Nanobody variants against bacterial acyl carrier protein

Target, bacterial acyl carrier protein: MSDLKYELKKLIIEECEKDCKIEDIKDDEPLFGPDSVLELDSMDALQISMAIHKKYGLKTTDSKELRKIMESINTMEEYLRNNA

Starting nanobody, numbered sequentially along the chain: QVQLQESGGGLVQPGGSLRLSCAASGFPISFANMSWVRQAPGEGREWVSYIIVLLDLKYYADSVKGRFTIARDNVKNTLYLLMDSLKSDDTAVYYCARKTRVTGGAYDVDGADVWGQGTQVTVSS

Computed backbone of the complex, before any changes:
């Protein structure tokens, strides 16, 4: 697991106050939706978006863009590596 | 007062289309988790669709995929269900609902904290 993936998992757990371990989050599993382990919702997405902006300086306000970025840990890492 | 009010139901022939509306008041739907649930006569409630509104993430029951579309208008604070290719099996009272959190998964109809009154959809030949 890359350092960036580890940081992203930690960020999600802390910002969304989830009661799980970093190793419980799979890199390629959906973060949202009926099949997701984390059961993230609209407020969680907002909190993650603000935390990414604060930590990495990236501003994303478009719903379609946020949806693509937040599909999985892998898509979030790819976005950050391509836009940092 | 937090309220949901459905409209747009009616009688339609098989293969027809309807658009259901759900006007929300007392809260902005833009940060909500919203759903459509239906109940056919003599049956339990069946989850139809839900949306994580902030991300425009839309989910559908297998029985309606490809025929129904959930949508919203944040300015009008309104949720929609666009129903195409209607079948007799779609006959039901349709409710919109707000889920405070998606705890228990999207399929859990008991997770909603606000319900509308329902609107009747009847598909008959």
């Amino acid at each position: 697991m890359s350092d960036l993936k580890y940081e992203l998992k930690k960020l999600i757990i802390e910002e969304c106050e989830k009661d799980c371990k970093i190793e419980d989050i799979k890199d390629d599993e959906p973060l949202f939706g009926p099949d997701s382990v984390l059961e993230l919702d609209s407020m969680d997405a907002l909190q993650i978006s603000m935390a990414i902006h604060k930590k990495y300086g990236l501003k994303t306000t478009d719903s379609k863009e946020l949806r693509k970025i937040m599909e999985s840990i892998n898509t979030m890492e790819e976005y950050l590596r391509n836009n940092a | 007062q937090v309220q949901l009010q459905e409209s747009g139901g009616g009688l339609v022939q098989p293969g027809g289309s309807l658009r259901l509306s759900c006007a929300a008041s007392g809260f902005p739907i833009s940060f909500a988790n919203m759903s459509w649930v239906r109940q056919a006569p003599g049956e339990g409630r069946e989850w139809v669709s839900y949306i994580i509104v902030l991300l425009d993430l839309k989910y559908y029951a297998d029985s309606v995929k490809g025929r129904f579309t959930i949508a919203r208008d944040n300015v009008k604070n309104t949720l929609y269900l666009l129903m195409d290719s209607l079948k007799s099996d779609d006959t039901a009272v349709y409710y919109c609902a707000r889920k405070t959190r998606v705890t228990g998964g999207a399929y859990d109809v008991d997770g909603a904290d606000v319900w509308g009154q329902g609107t009747q959809v009847t598909v008959s030949s």

All structures and binding effects described here came from computation rather than measurement.

The first design made the edits p.Val53Ile/p.Thr103Val/p.Gly105Asp. In the starting binder, Val53 and Gly105 formed backbone hydrogen bonds to target Ser42 and Glu39, respectively, and Thr103 grazed that same glutamate. With these edits, the binder was predicted to bind less tightly than the start, which remained the best design so far. The variant could not be placed reliably on the target. An aspartate beside target Glu39 may have been repelled, although no edit was tested separately.

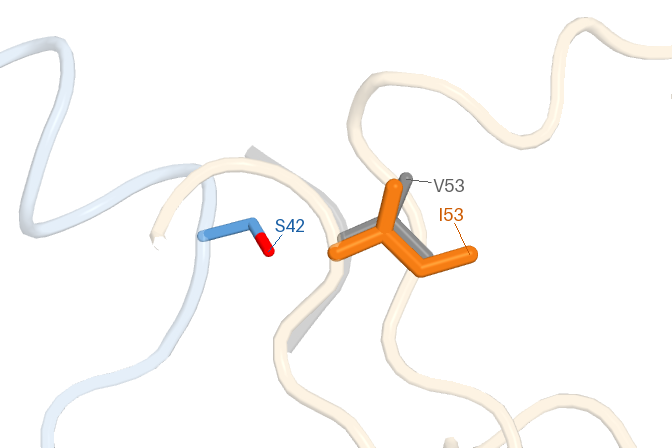
The p.Val53Ile edit beside target Ser42, with the old side chain in gray, the new one in orange and the target in blue. Here and below, any dashes link polar atoms that lie close in one sampled model; the discussion ignores those that don't recur across predictions.

Next came p.Ala32Lys/p.Asp56Ser/p.Val102Ile. Binder Ala32 had a backbone hydrogen bond to target Ser42, Asp56 had a backbone hydrogen bond and a salt bridge to target Arg67, and Val102 lay against target Glu39 and Asp41. Bearing these substitutions, the binder was computed to bind less strongly than the start. No dependable model of the complex emerged, so removal of the charge that paired with Arg67 was only one possible cause.

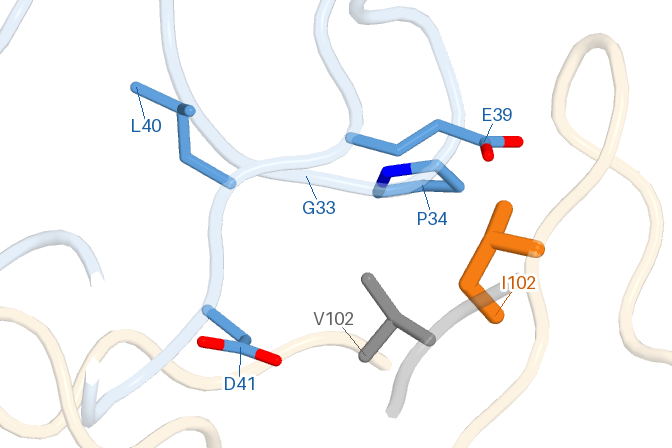
The p.Val102Ile edit near target Glu39, Leu40 and Asp41, overlaid on the earlier pose.

The edits p.Tyr50Arg/p.Tyr59Asn/p.Arg101Lys replaced two tyrosines and an arginine. Binder Tyr59 rested on target Gly33 and Pro34, which Tyr50 only brushed, while Arg101 formed salt bridges with target Asp41 and Asp44, close to the like-charged Lys18. This variant was a weaker predicted binder than the start, and its position on the target was uncertain. Lysine may have bridged two carboxylates less readily than arginine's broad guanidinium group, and asparagine offered no ring to lay against proline.

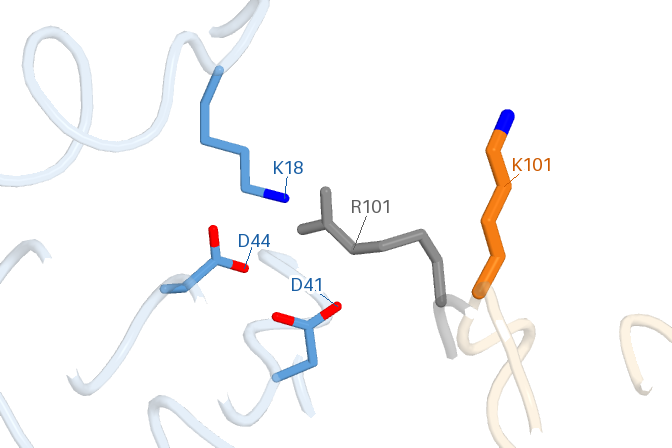
The p.Arg101Lys edit with target Lys18, Asp41 and Asp44, overlaid on the earlier pose.

The following design carried p.Ala32His/p.Leu54Ile/p.Val102Ser. Binder Leu54 had touched target Ser42, Ala45 and Leu46, with backbone hydrogen bonds to Ser42 and Ser63. Binder Ala32 also bonded to that Ser42, and Val102 leaned on target Glu39 and Asp41. The variant was expected to bind far more avidly than the start and became the best design so far. His32 and Ile54 kept the backbone bonds, Ile54 gave up target Ala45, and Ser102 only skimmed target Asp41. Elsewhere, binder Phe31 gained packing and a backbone-to-backbone hydrogen bond with target Met43, framework Arg72 bonded to target Ser63, and Arg101 no longer sat near target Lys18. The gain may have come from this wider resettling, but it could not be assigned to one edit.

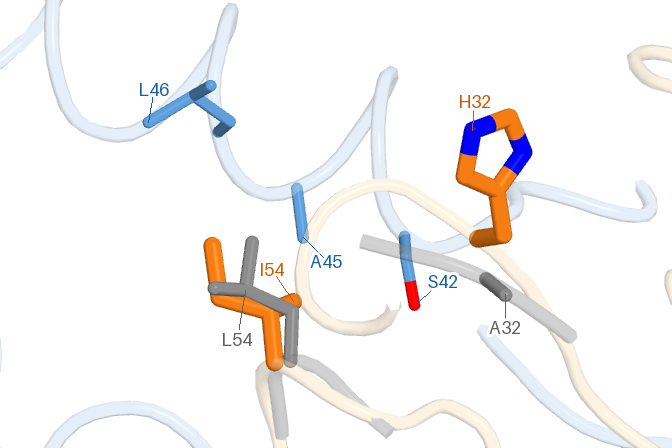
The p.Leu54Ile/p.Ala32His edits beside target Ser42, Ala45 and Leu46.

To that sequence were added p.Phe31Asn/p.Tyr50Phe/p.Tyr107Phe. Binder Phe31 had covered target Met43 and Leu46, Tyr50 lightly met target Gly33 and Pro34, and Tyr107 sat against the same proline. With these edits, the binder was predicted to bind far less tightly than the best design so far. Its contacts could not be established, but a small polar asparagine was plausibly a poor partner for two hydrophobic target side chains.

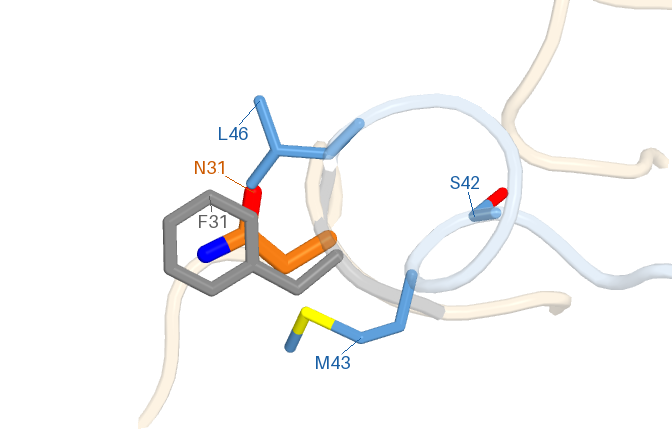
The p.Phe31Asn edit near target Ser42, Met43 and Leu46, overlaid on the earlier pose.

Another design combined p.Asn33Gln/p.Val53Ala/p.Tyr107Leu. Binder Asn33 had touched target Asp41 and hydrogen-bonded to both the backbone and side chain of Ser42. Binder Val53 bonded to that serine through its backbone, and Tyr107 contacted target Pro34. Bearing these substitutions, the binder was modelled as binding less strongly than the best design so far. Gln33 kept only the bond to the serine's backbone, Ala53 retained its bond, and Leu107 reached target Pro34 and Glu39. Binder Ile52, Ile54 and Tyr59 picked up packing, but Phe31 lost its hold on target Met43 and Leu46, which may have outweighed those additions.

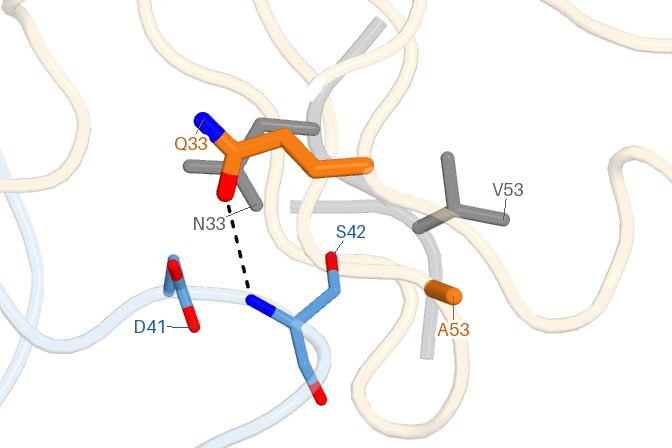
The p.Asn33Gln/p.Val53Ala edits beside target Asp41 and Ser42.

The single edit p.His32Phe changed a CDR1 residue whose backbone had bonded to target Ser42. This variant was a much stronger predicted binder than the best design so far and took its place. Binder Phe32 made only glancing contact with the serine, which gained a backbone hydrogen bond from binder Ser30 while losing its bond from Val53 and one of those from Asn33. These contacts did not explain so large a gain. The more hydrophobic ring may have helped to shape the binder's own loop.

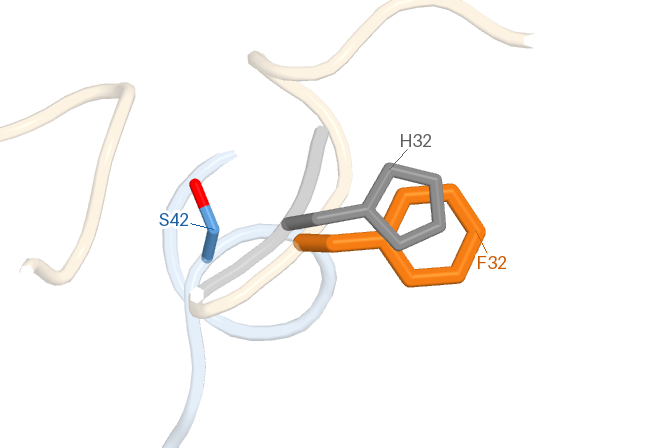
The p.His32Phe edit beside target Ser42.

With that phenylalanine carried forward, p.Phe31Leu altered its neighbour, which had packed against target Met43 and Leu46 and shared a backbone hydrogen bond with Met43. The variant was expected to bind far less avidly than the best design so far. Leu31 preserved both interactions with Met43 but no longer reached Leu46. Target Ser42 regained bonds from binder residues 32, 33 and 53 and lost the one from Ser30. Spanning both hydrophobic residues probably required the larger ring.

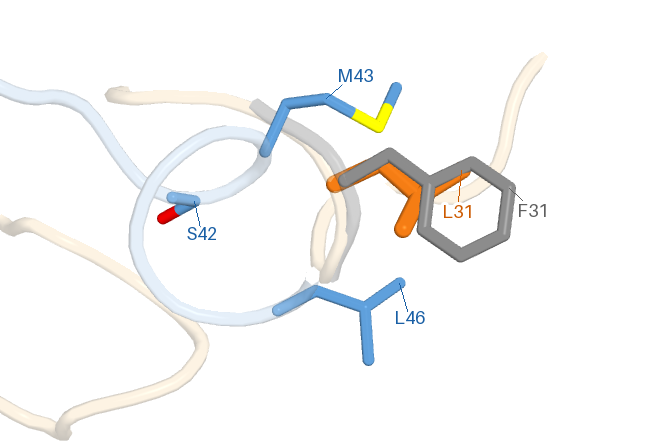
The p.Phe31Leu edit with target Ser42, Met43 and Leu46.

The edit p.Asn33Tyr replaced the binder asparagine that lay against target Asp41 and hydrogen-bonded to the backbone of Ser42. With tyrosine there, the binder was computed to bind much less tightly than the best design so far. No trustworthy arrangement of the complex was found. Together with the earlier glutamine variant, this suggested that the site suited a short polar side chain.

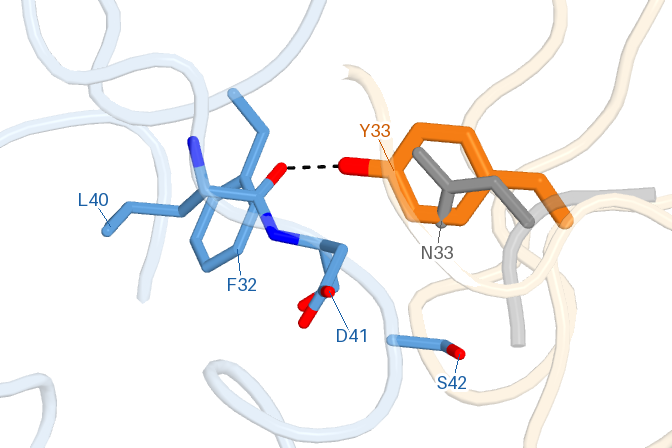
The p.Asn33Tyr edit among target Phe32, Leu40, Asp41 and Ser42.

In CDR2, p.Ile52Asn changed a side chain that had rested against the target's Phe32 and Ser42. Bearing this substitution, the binder was predicted to bind far less strongly than the best design so far, and its placement was unresolved. Asparagine is close to isoleucine in size, so the likely cost was putting a polar amide where a branched hydrocarbon had met the target's aromatic ring.

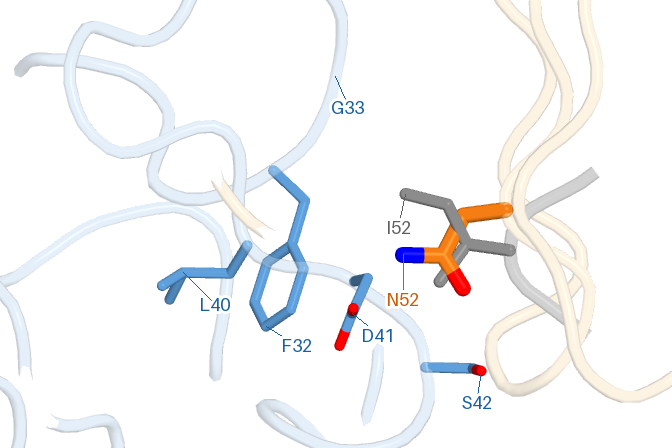
The p.Ile52Asn edit among target Phe32, Gly33, Leu40, Asp41 and Ser42.

The next design introduced p.Tyr50Phe/p.Leu55Asp/p.Arg101His. Binder Tyr50 by then sat on target Pro34, and Leu55 nestled among target Phe32, Ala45 and Leu66 with a backbone bond to Arg67. Binder Arg101 bridged target Asp41 and Asp44 and touched Met43. This variant was a far weaker predicted binder than the best design so far. Without a reliable structure, two explanations remained plausible: aspartate brought charge into a hydrophobic patch, and the shorter, mostly neutral histidine could not sustain the salt bridges.

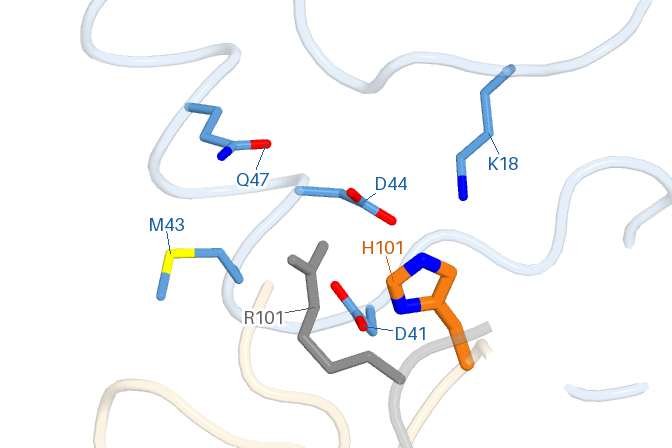
The p.Arg101His edit near target Asp41, Met43 and Asp44, overlaid on the earlier pose.

Then came p.Ile52Val/p.Asp56Glu/p.Gly105Ile. Binder Ile52 had contacted target Phe32 and Ser42, Asp56 had a backbone bond to target Arg67, and Gly105 had no lasting partner. The variant was expected to bind much less avidly than the best design so far, and its contacts were indeterminate. Valine may have underfilled the space at position 52, or CDR3 may have needed glycine's flexibility.

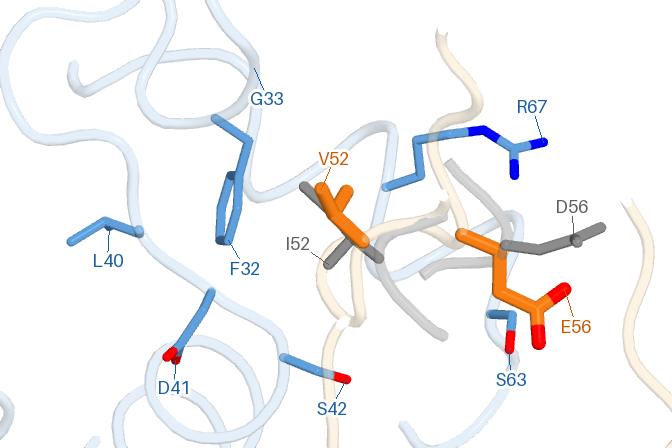
The p.Ile52Val/p.Asp56Glu edits near target Phe32, Ser42 and Arg67, overlaid on the earlier pose.

The edits p.Val53Ala/p.Gly104Arg/p.Tyr107Asn followed. Binder Val53 and Gly104 had only brushed target Ser42 and Asp19, respectively, while Tyr107 lay against target Glu39. With these edits, the binder was modelled as binding far less tightly than the best design so far. Ala53 still skimmed the serine, Arg104 grazed target Glu39 without forming a salt bridge, and Asn107 touched target Pro34 instead. Losing the tyrosine's broad surface may have mattered, but these modest shifts did not account for the size of the drop.

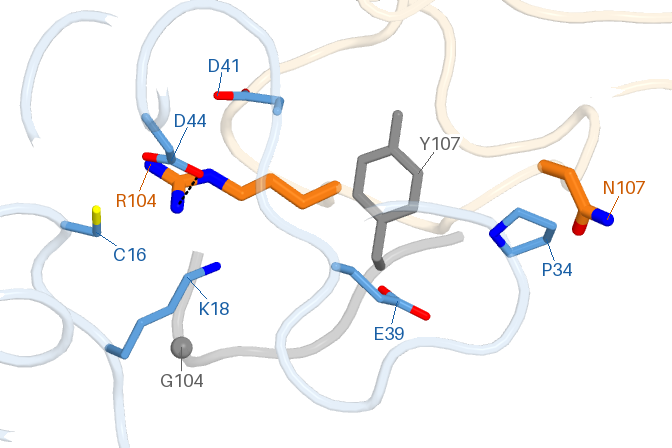
The p.Tyr107Asn/p.Gly104Arg edits near target Lys18, Pro34 and Glu39, with the old binder overlaid on the new pose.

A related design carried p.Ile52Leu/p.Gly104Arg/p.Tyr107Ser. Binder Ile52 had met target Phe32 and Ser42, Gly104 had just reached target Asp19, and Tyr107 had covered target Glu39. Bearing these substitutions, the binder was computed to bind far less strongly than the best design so far. It could not be positioned with confidence. Leucine's different branching may have fitted poorly, though the CDR3 edits resembled those of the preceding design and could equally have been responsible.

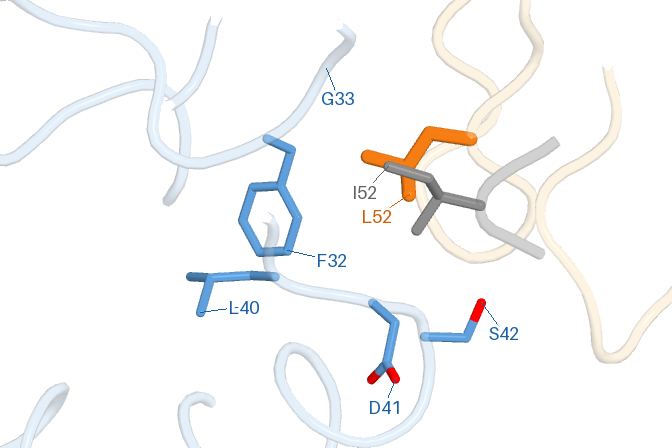
The p.Ile52Leu edit among target Phe32, Gly33, Leu40, Asp41 and Ser42.

In p.Phe31Leu/p.Phe32His/p.Tyr107His, three aromatic binder residues changed. Phe31 had engaged target Met43 and Leu46, its neighbour Phe32 had grazed target Ser42, and Tyr107 had leaned on target Glu39. This variant was a weaker predicted binder than the best design so far. Leu31 again held Met43 but missed Leu46, His107 found no steady contact, and the bonds to target Ser42 shifted from binder Ser30 back to residues 32, 33 and 53. The missing Leu46 contact probably contributed, but the contacts did not show why the loss was milder than with p.Phe31Leu alone.

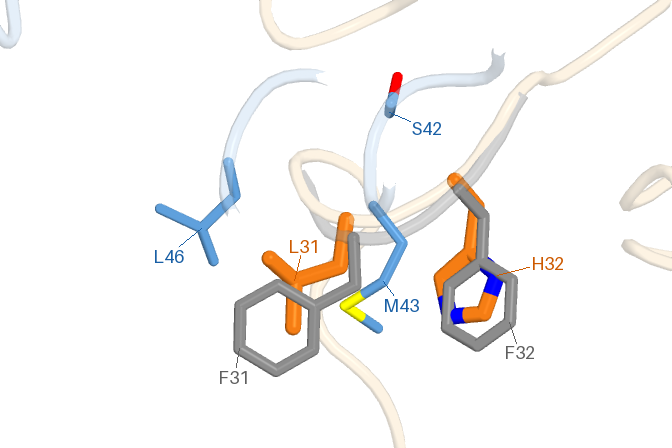
The p.Phe31Leu/p.Phe32His edits beside target Ser42, Met43 and Leu46.

Another design made the edits p.Phe32Asn/p.Val53Gln/p.Tyr59Ile. Binder Phe32 and Val53 had scarcely met target Ser42, whereas Tyr59 lay across target Gly33 and Pro34. The variant was expected to bind far less avidly than the best design so far and gave no credible complex. Isoleucine may have matched the target loop less well than a flat ring, or the two polar replacements may have unsettled the binder's own packing.

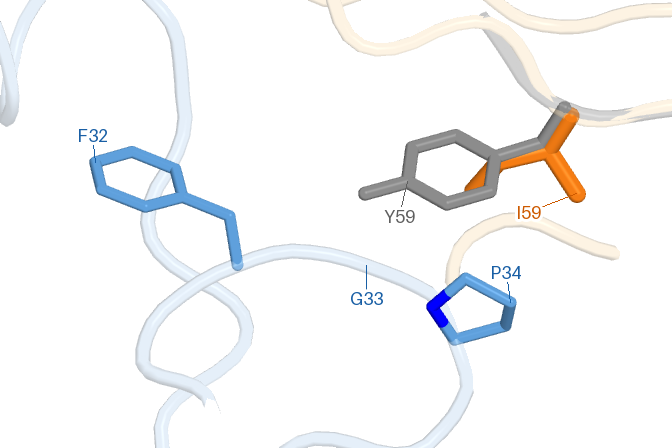
The p.Tyr59Ile edit near target Phe32, Gly33 and Pro34, overlaid on the earlier pose.

The edits p.Phe31Ile/p.Lys58Thr/p.Tyr107Thr touched all three CDRs. Binder Phe31 had held target Met43 and Leu46, Lys58 had no consistent contact, and Tyr107 had rested on target Glu39. With these edits, the binder was predicted to bind far less tightly than the best design so far. Ile31 still touched Met43 but lost both the backbone bond and Leu46, Thr58 stayed clear of the target, and Thr107 brushed target Pro34. The bonds around target Ser42 reverted to their earlier pattern, and binder Arg72 released target Ser63. Reduced coverage at position 31 was again a likely contributor.

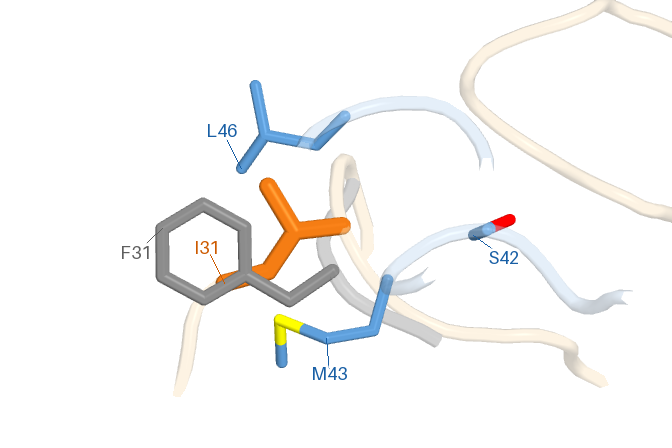
The p.Phe31Ile edit with target Ser42, Met43 and Leu46.

The best design overall differed from the start by p.Ala32Phe/p.Leu54Ile/p.Val102Ser. It was predicted to bind far more strongly than the start, and its interface was modelled with confidence.

Its sequence was: QVQLQESGGGLVQPGGSLRLSCAASGFPISFFNMSWVRQAPGEGREWVSYIIVILDLKYYADSVKGRFTIARDNVKNTLYLLMDSLKSDDTAVYYCARKTRSTGGAYDVDGADVWGQGTQVTVSS

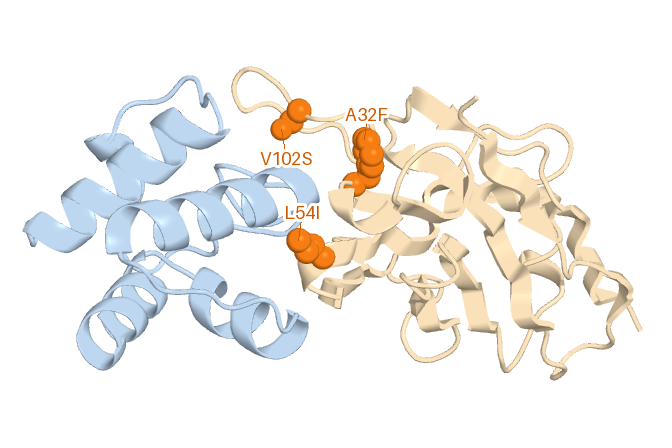
The whole final complex, with the target in pale blue, the binder in pale orange and the side chains that differ from the start as orange spheres.

The predictions favored a binder that combined hydrophobic cover with polar contacts around target residues 41 to 46. In CDR1, that meant phenylalanine at 31 to span target Met43 and Leu46, a compact asparagine at 33 to bond to the backbone of target Ser42, and phenylalanine at 32, despite its scant direct contact. In CDR2, binder Ile52, Leu55 and Leu57 gathered around the target's Phe32, Ile54 met target Ser42 and Leu46, and Tyr50 and Tyr59 lay on target Pro34. Binder Arg101 paired with target Asp41 and Asp44, Tyr107 covered target Glu39, Arg72 bonded to target Ser63, and the backbone at 55 and 56 held target Arg67. Support was most direct for binder positions 31, 32, 33 and 52, which were edited singly; Ile54 and Ser102 were favored only as part of a group.

The predictions disfavored smaller side chains at binder position 31, larger ones at 33 and a polar one at 52, where even valine and leucine appeared only in poorer designs. With less certainty, they also argued against a charge at 55 and against replacing Tyr59, Arg101 or Tyr107.